# Shaping a nanobody interface against a BrnT family toxin

Target, a bacterial BrnT family toxin: MFYEWDDSKAQVNAIKHGVEFKKIGQFDWDTAVVDLDHRKDFVESRYIAAGYIKDRLHIAVFTIRDENVSLIGLLKANSREIKRYEKKT

Starting nanobody: QVQLQESGGGLVQAGGSLRLSCAASGIDLSRSIAAWYRQTPGKQRERIAIIIRTGRDGYVDSVKGRFTISRDDAKNTMYLQMNSLIPEDTAVYYCNLAVLRRYRPESFWGRGTQVTVSS

The site ran from the target's W29–D30 loop across strands bearing D35, L36, Y47 and I64, and took in M1 and E67. Numbering is sequential along each chain, not an antibody scheme.

Every structure and outcome here reflects a computed prediction, not a laboratory measurement. Each mutant was built on and compared with the incumbent, the best design so far. Substitutions always refer to the binder.

## 1. R102E, S107D

In CDR3, R102's backbone hydrogen-bonded to target D30, and S107 lay against target E67. The mutant ranked worse and was dropped. It had no reliable pose to inspect, though placing acids beside two target acids plausibly caused repulsion.

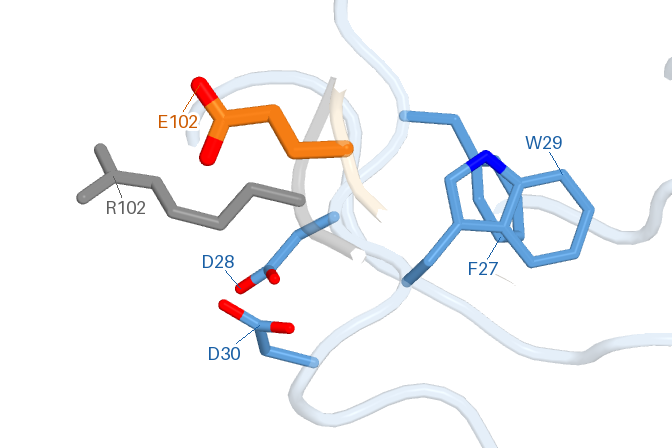
R102E near target F27–D30, with the old side chain gray, the new one orange and target residues blue. In every panel, a dashed line is a polar contact in that particular model; a bond that most other predictions lack is treated as absent in the text.

## 2. R56A, R102N, P105I

R56 in CDR2 formed a salt bridge with target D35, R102's backbone bonded to target D30, and P105 rested on target M1, Y3 and V69. This mutant ranked far better and became the incumbent.

The pose shifted, bringing binder R47 and I50 onto target F42, and binder T54 into a hydrogen bond with target D35. A56 lost the salt bridge, while I105 contacted target M1, I64 and E67. N102 kept the backbone bond and added hydrogen bonds to target D28, D30 and the W29 backbone. A short, neutral amide probably suited this acidic loop, although its contribution was not isolated.

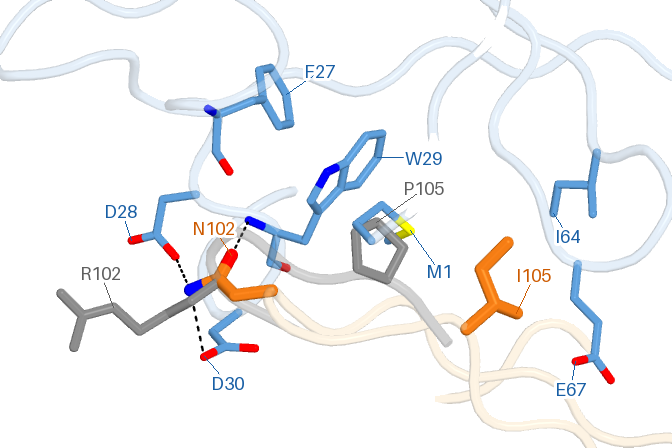
R102N and P105I with target M1, F27–D30, I64 and E67.

## 3. R53T, R104G

R53 hydrogen-bonded to the backbone of target A32, and R104 only grazed target M1. The pair was predicted to improve binding and was kept. T53 bonded to the target's V34 backbone instead, while G104 stayed peripheral. Threonine may have fitted the strand more neatly, or shedding a nearly idle arginine may have helped.

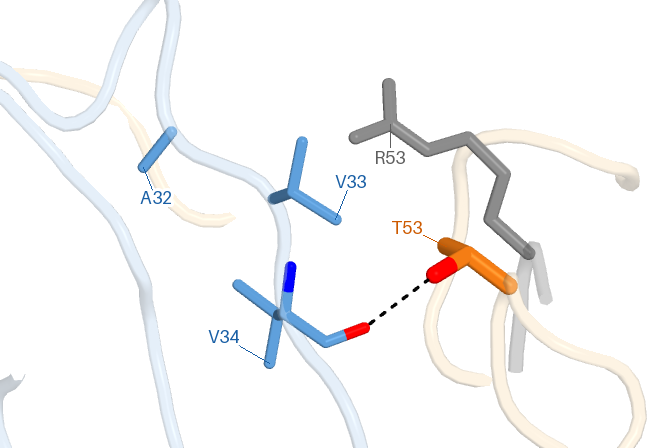
R53T beside target A32, V33 and V34.

## 4. I52A, G58M, R101S

I52 sat against target D35 and L36, G58 brushed target F42, and R101 skimmed target M1, W29 and D30. The mutant outperformed the incumbent in silico and replaced it.

A52 kept both contacts, M58 packed against target L36 and F42, and S101 remained marginal. Binder I33 and I50 gained contacts with target V34 and L36 respectively, and T53 paired backbones with target V34. Trimming one side chain while extending another possibly seated CDR2 more closely.

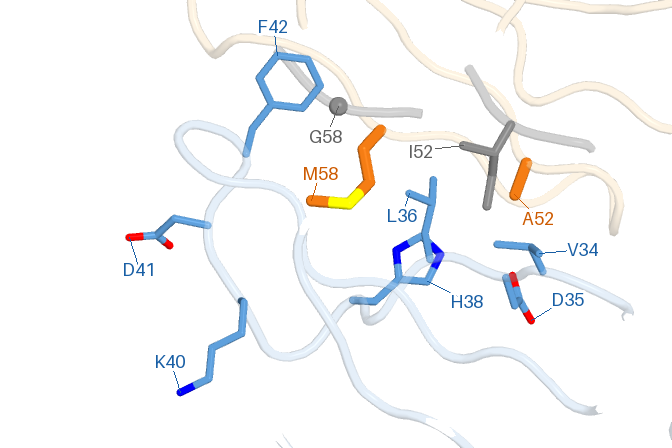
I52A and G58M with target V34–L36 and F42.

## 5. I33L, N102E

I33 in CDR1 touched target V34 and Y47, while N102 hydrogen-bonded across target D28–D30. The result was a far poorer predicted binder and was discarded. L33 kept its partners, but E102 lost the loop bonds and put negative charge near target D30, making it the likelier cause.

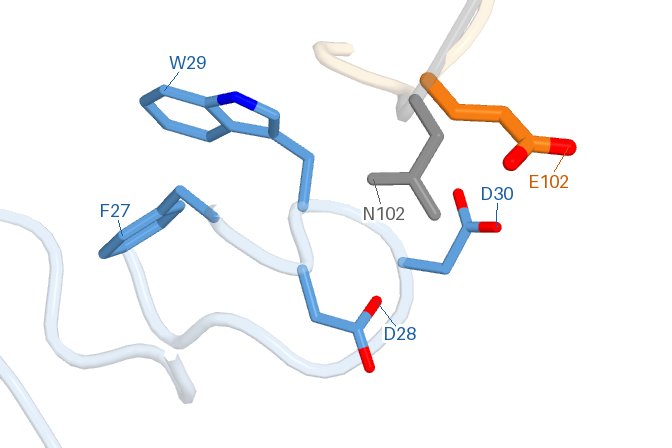
N102E beside target F27–D30.

## 6. A56F, D57R, I105L

A56 contacted target H38, D57 lightly touched target L36 and H38, and I105 lay against target M1, I64 and E67. The mutant ranked far worse, so the incumbent stayed.

F56 added target L36, but R57 had no stable partner, L105 lost target M1, and binder I50 lost target Y47. Leucine's different branching or the extra CDR2 bulk could have disturbed the fit.

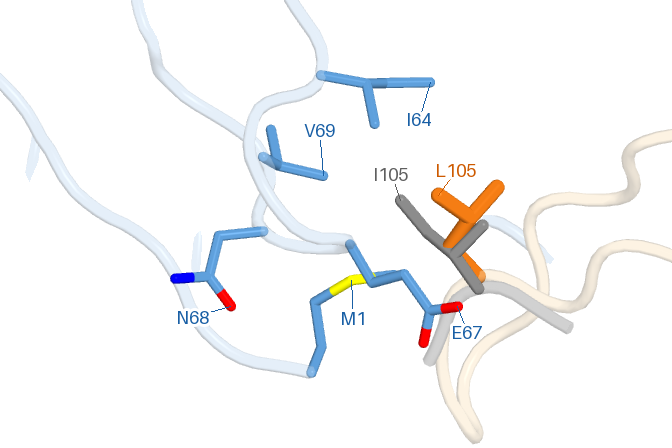
I105L among target M1, I64 and E67–V69.

## 7. A56S, N102R, G104R

A56 rested on target H38, N102 held the target's D28–D30 loop, and G104 grazed target M1. These substitutions were expected to hurt and were not kept. S56 gained a hydrogen bond to target D35, but both arginines made only glancing contacts. Despite its complementary charge, R102 was probably too long to reproduce asparagine's bonds.

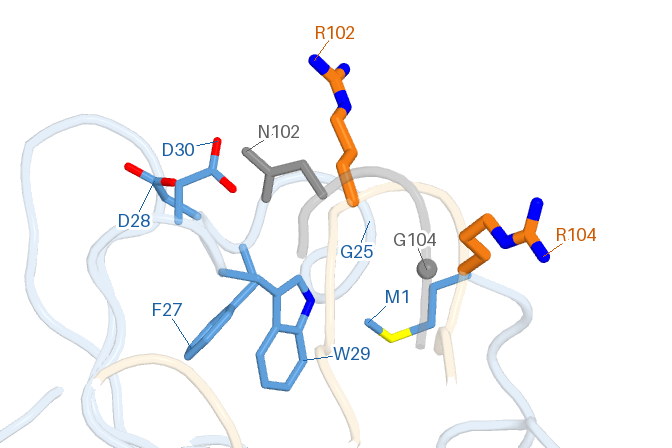
N102R and G104R with target M1, G25 and F27–D30.

## 8. R31Q, T53N, N102T

R31 and T53 bonded to the target backbone at D30 and V34 respectively, and N102 engaged target M1 and D28–D30. The mutant underperformed badly in silico and was rejected. Q31 and N53 lost their bonds, and T102 bonded only to target D30. The cost plausibly came from thinning hydrogen bonds in all three CDRs.

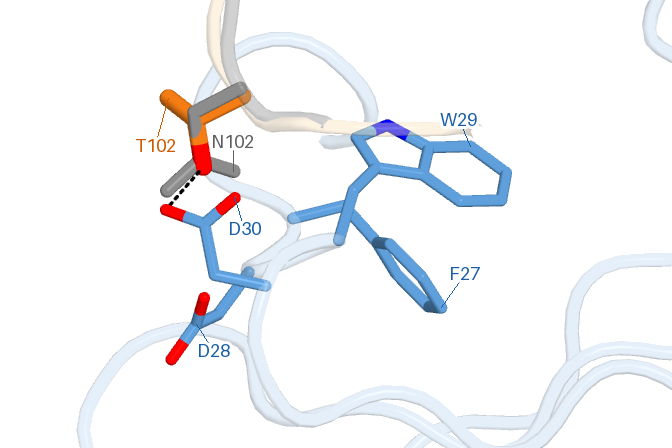
N102T beside target F27–D30.

## 9. S101Y, G104E

S101 skimmed target M1, W29 and D30, and G104 brushed target M1. The ranking was essentially unchanged, leaving the incumbent in place. Y101 paired backbones with target D30, while E104 made little contact. Gains in CDR2 may have been offset as binder L100 lost target M1 and F62, and N102 lost its bond to target D28.

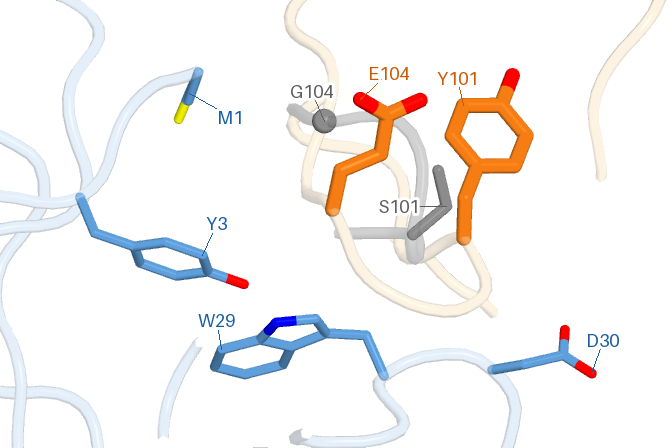
S101Y and G104E with target M1, Y3, W29 and D30.

## 10. A56R, M58D, Y103R

A56 touched target H38, M58 covered target L36 and F42, and Y103 scarcely reached target M1. This was a better predicted binder and became the incumbent.

R56 restored the salt bridge to target D35 and lay along target L36 and H38. D58 retained only target F42, and R103 stayed peripheral. The salt bridge is a tempting explanation, but all three positions changed charge together.

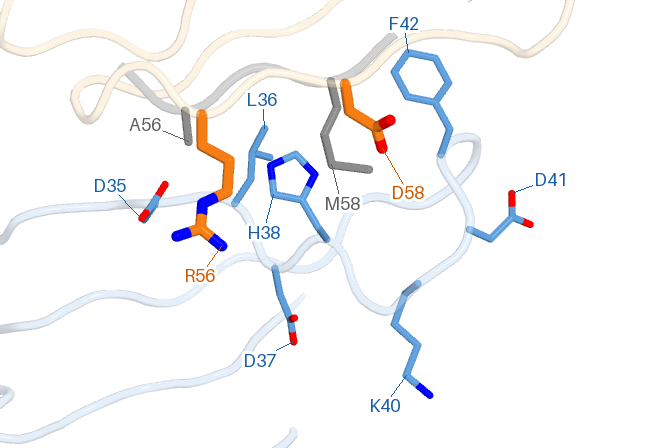
A56R and M58D with target D35–H38 and F42.

## 11. D57T, D58M, E106T

D57's backbone bonded to target H38, D58 touched target F42, and E106 had no consistent partner. The mutant ranked worse and was set aside. M58 added target L36 and H38, but T57 lost the backbone bond and T106 remained unengaged. That lost bond, or removing three negative charges, may have outweighed the extra packing.

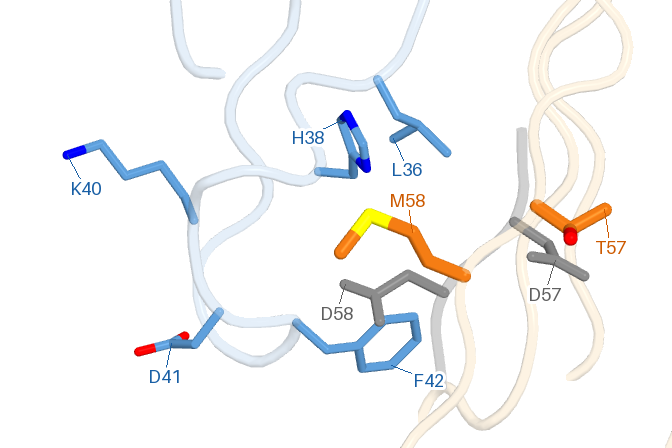
D58M and D57T with target L36, H38 and F42.

## 12. I50V, T54S

I50 contacted target L36, F42 and Y47, and T54 both touched and hydrogen-bonded to target D35. The pair was predicted to impair binding severely and was dropped.

S54 kept those interactions, and both it and T53 gained backbone bonds to target V34. V50, however, no longer reached target Y47. Isoleucine's extra carbon may have been needed to fill that hydrophobic patch.

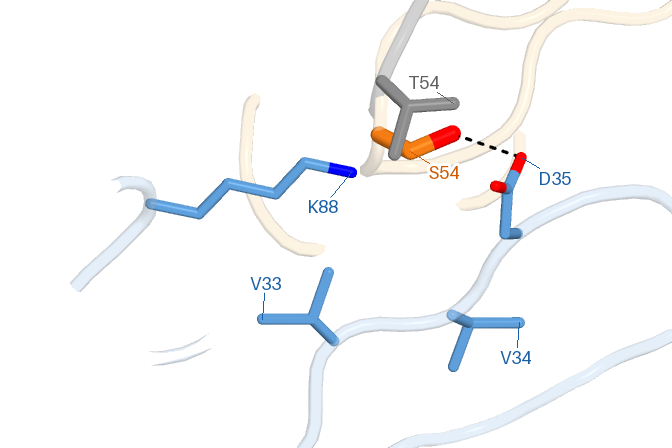
T54S with target V33–D35 and K88.

## 13. R56A, S107N

R56 paired with target D35 and touched target L36 and H38, whereas S107 had no lasting contact. The mutant ranked about level with the incumbent, which stayed. A56 lost the salt bridge and N107 hydrogen-bonded to target E67. Either the effects cancelled or neither mattered much.

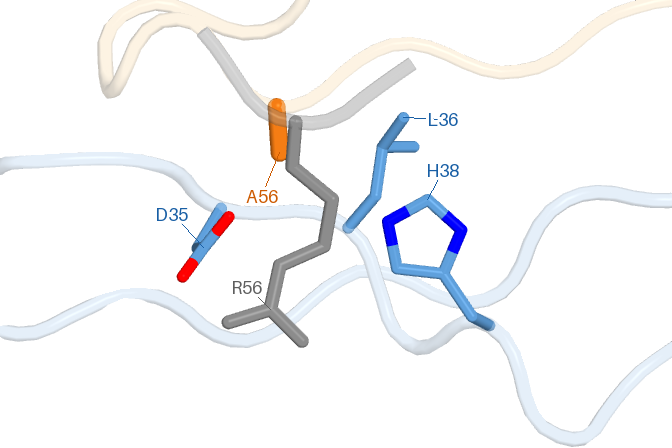
R56A beside target D35, L36 and H38.

## 14. T53S, N102P, G104R

T53 bonded to the target's V34 backbone, N102 engaged target D28–D30, and G104 grazed target M1. This combination ranked far worse and was discarded.

S53 lost its bond, R104 stayed marginal, and binder I105 lost target M1. P102 still touched target D30 but made no hydrogen bonds to that loop. Proline lacks both a backbone NH and a polar side chain, which probably contributed.

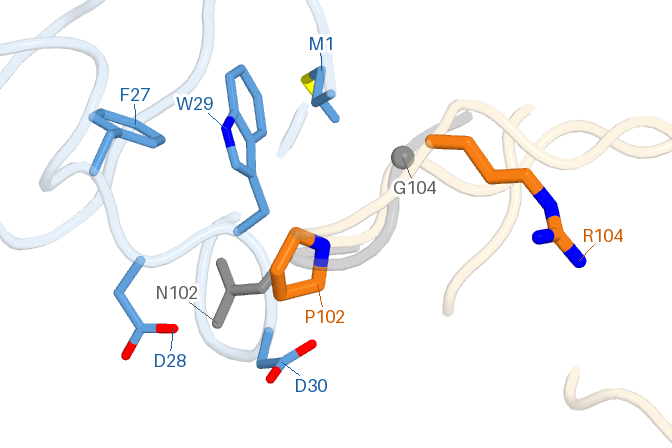
N102P and G104R with target M1 and F27–D30.

## 15. R56A, D57T, D58M

R56 paired with target D35, D57's backbone bonded to target H38, and D58 contacted target F42. The mutant underperformed in silico and was not kept. Both polar interactions disappeared, while M58 added target L36. As in mutant 11, extra packing apparently could not compensate for what was lost.

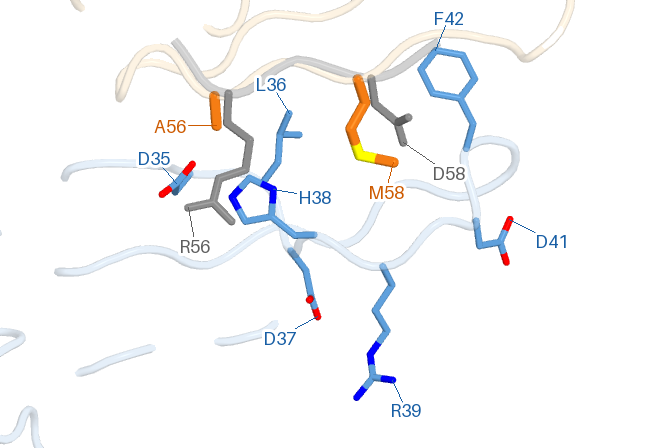
D58M and R56A with target D35–R39 and F42.

## 16. A98T, S107N

Neither CDR3 residue had a stable target contact. The substitutions were expected to help, and the mutant became the incumbent. T98 only brushed target I64, and N107 only brushed target E67, so direct contacts explained little. The effect may have been indirect, since binder T54 gained target K88 and binder I105 gained target N68.

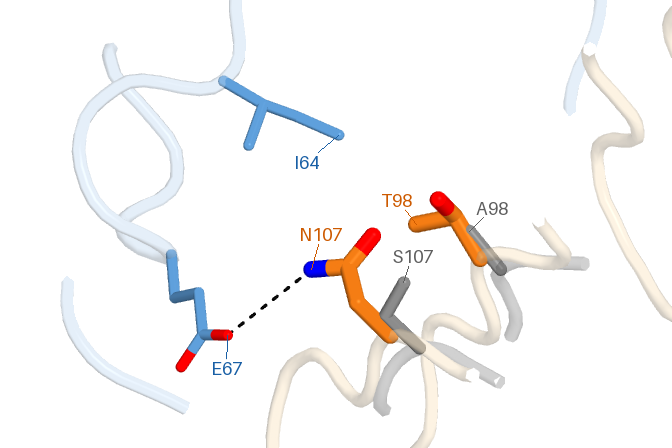
S107N and A98T near target I64 and E67.

## 17. D58Y, S101G

D58 lay against target F42, and S101 skimmed target M1, W29 and D30. The mutant was a poorer predicted binder and was dropped. Y58 traded target F42 for L36 and a hydrogen bond to D35, while binder R56 lost target L36. Tyrosine may have competed with that arginine, or G101, still scarcely in contact, may have loosened CDR3.

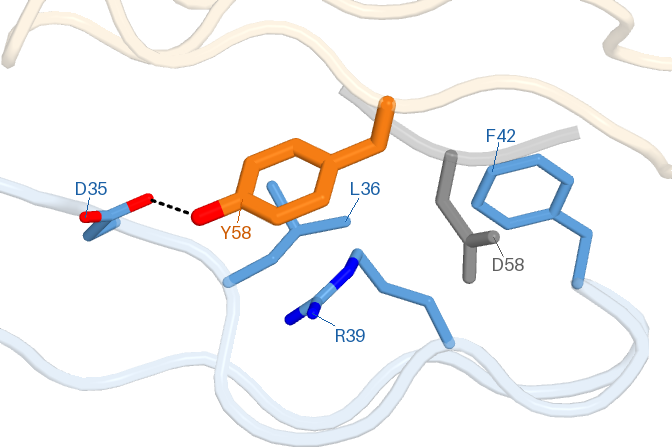
D58Y with target D35, L36, R39 and F42.

## 18. T54R, D58W, L100M

T54 engaged target D35 and K88, D58 touched target F42, and L100 nestled among target M1, W29, F62 and I64. The mutant ranked worse, and the incumbent stood.

R54 lost the hydrogen bond to target D35 and lay against target R84. W58 made only faint contacts, and M100 lost target I64. The longer side chains seemingly fitted less well, though none was tested alone.

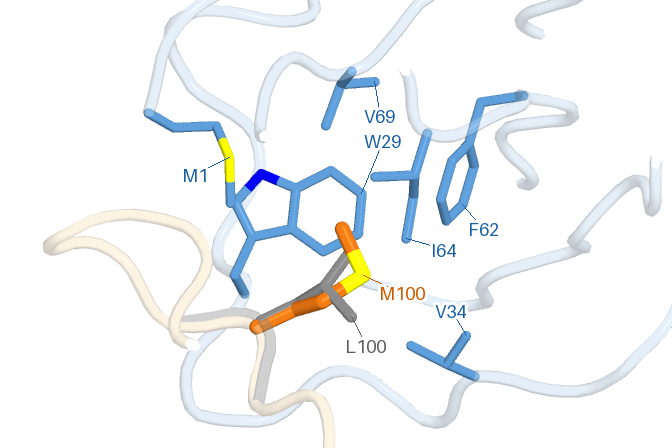
L100M among target M1, W29, F62 and I64.

## What this target wants from a binder

Mutant 16 was the best design overall, ranking far better than the start with a confidently predicted interface. It carried I52A, R53T, G58D, A98T, R101S, R102N, Y103R, R104G, P105I and S107N.

Final sequence: QVQLQESGGGLVQAGGSLRLSCAASGIDLSRSIAAWYRQTPGKQRERIAIIATTGRDDYVDSVKGRFTISRDDAKNTMYLQMNSLIPEDTAVYYCNLTVLSNRGIENFWGRGTQVTVSS

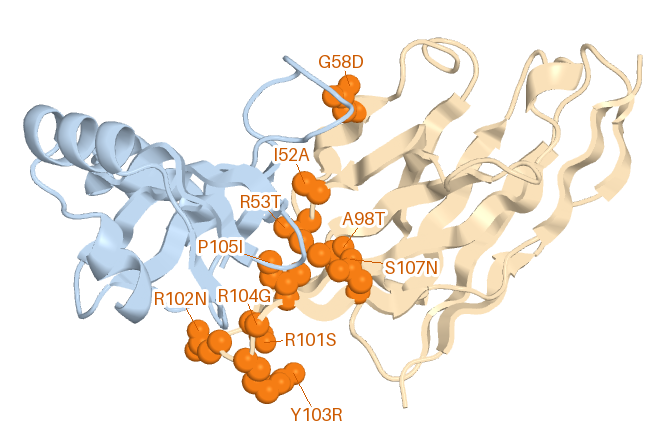
The final complex, with the target pale blue, the binder pale orange and side chains that differ from the start as orange spheres.

The predictions favored asparagine at binder position 102, hydrogen-bonding to the target's D28–D30 loop. Every mutant replacing it, with glutamate, arginine, threonine or proline, ranked worse or far worse, though always alongside other substitutions.

They also favored branched hydrophobic side chains on two patches: binder I50 against target L36, F42 and Y47, and binder L100 and I105 around target M1 and I64. Along the target's V34–D35 strand, they favored a small A52 and the hydroxyls of T53 and T54. Binder D57 and D58 were best left in place once combined, whereas the R56 salt bridge looked negotiable.

The predictions argued against acids facing target D30 and bulky aromatics at binder position 58. Even the conservative I50V and I105L deserve caution, since each lost a contact in a mutant that ranked far worse.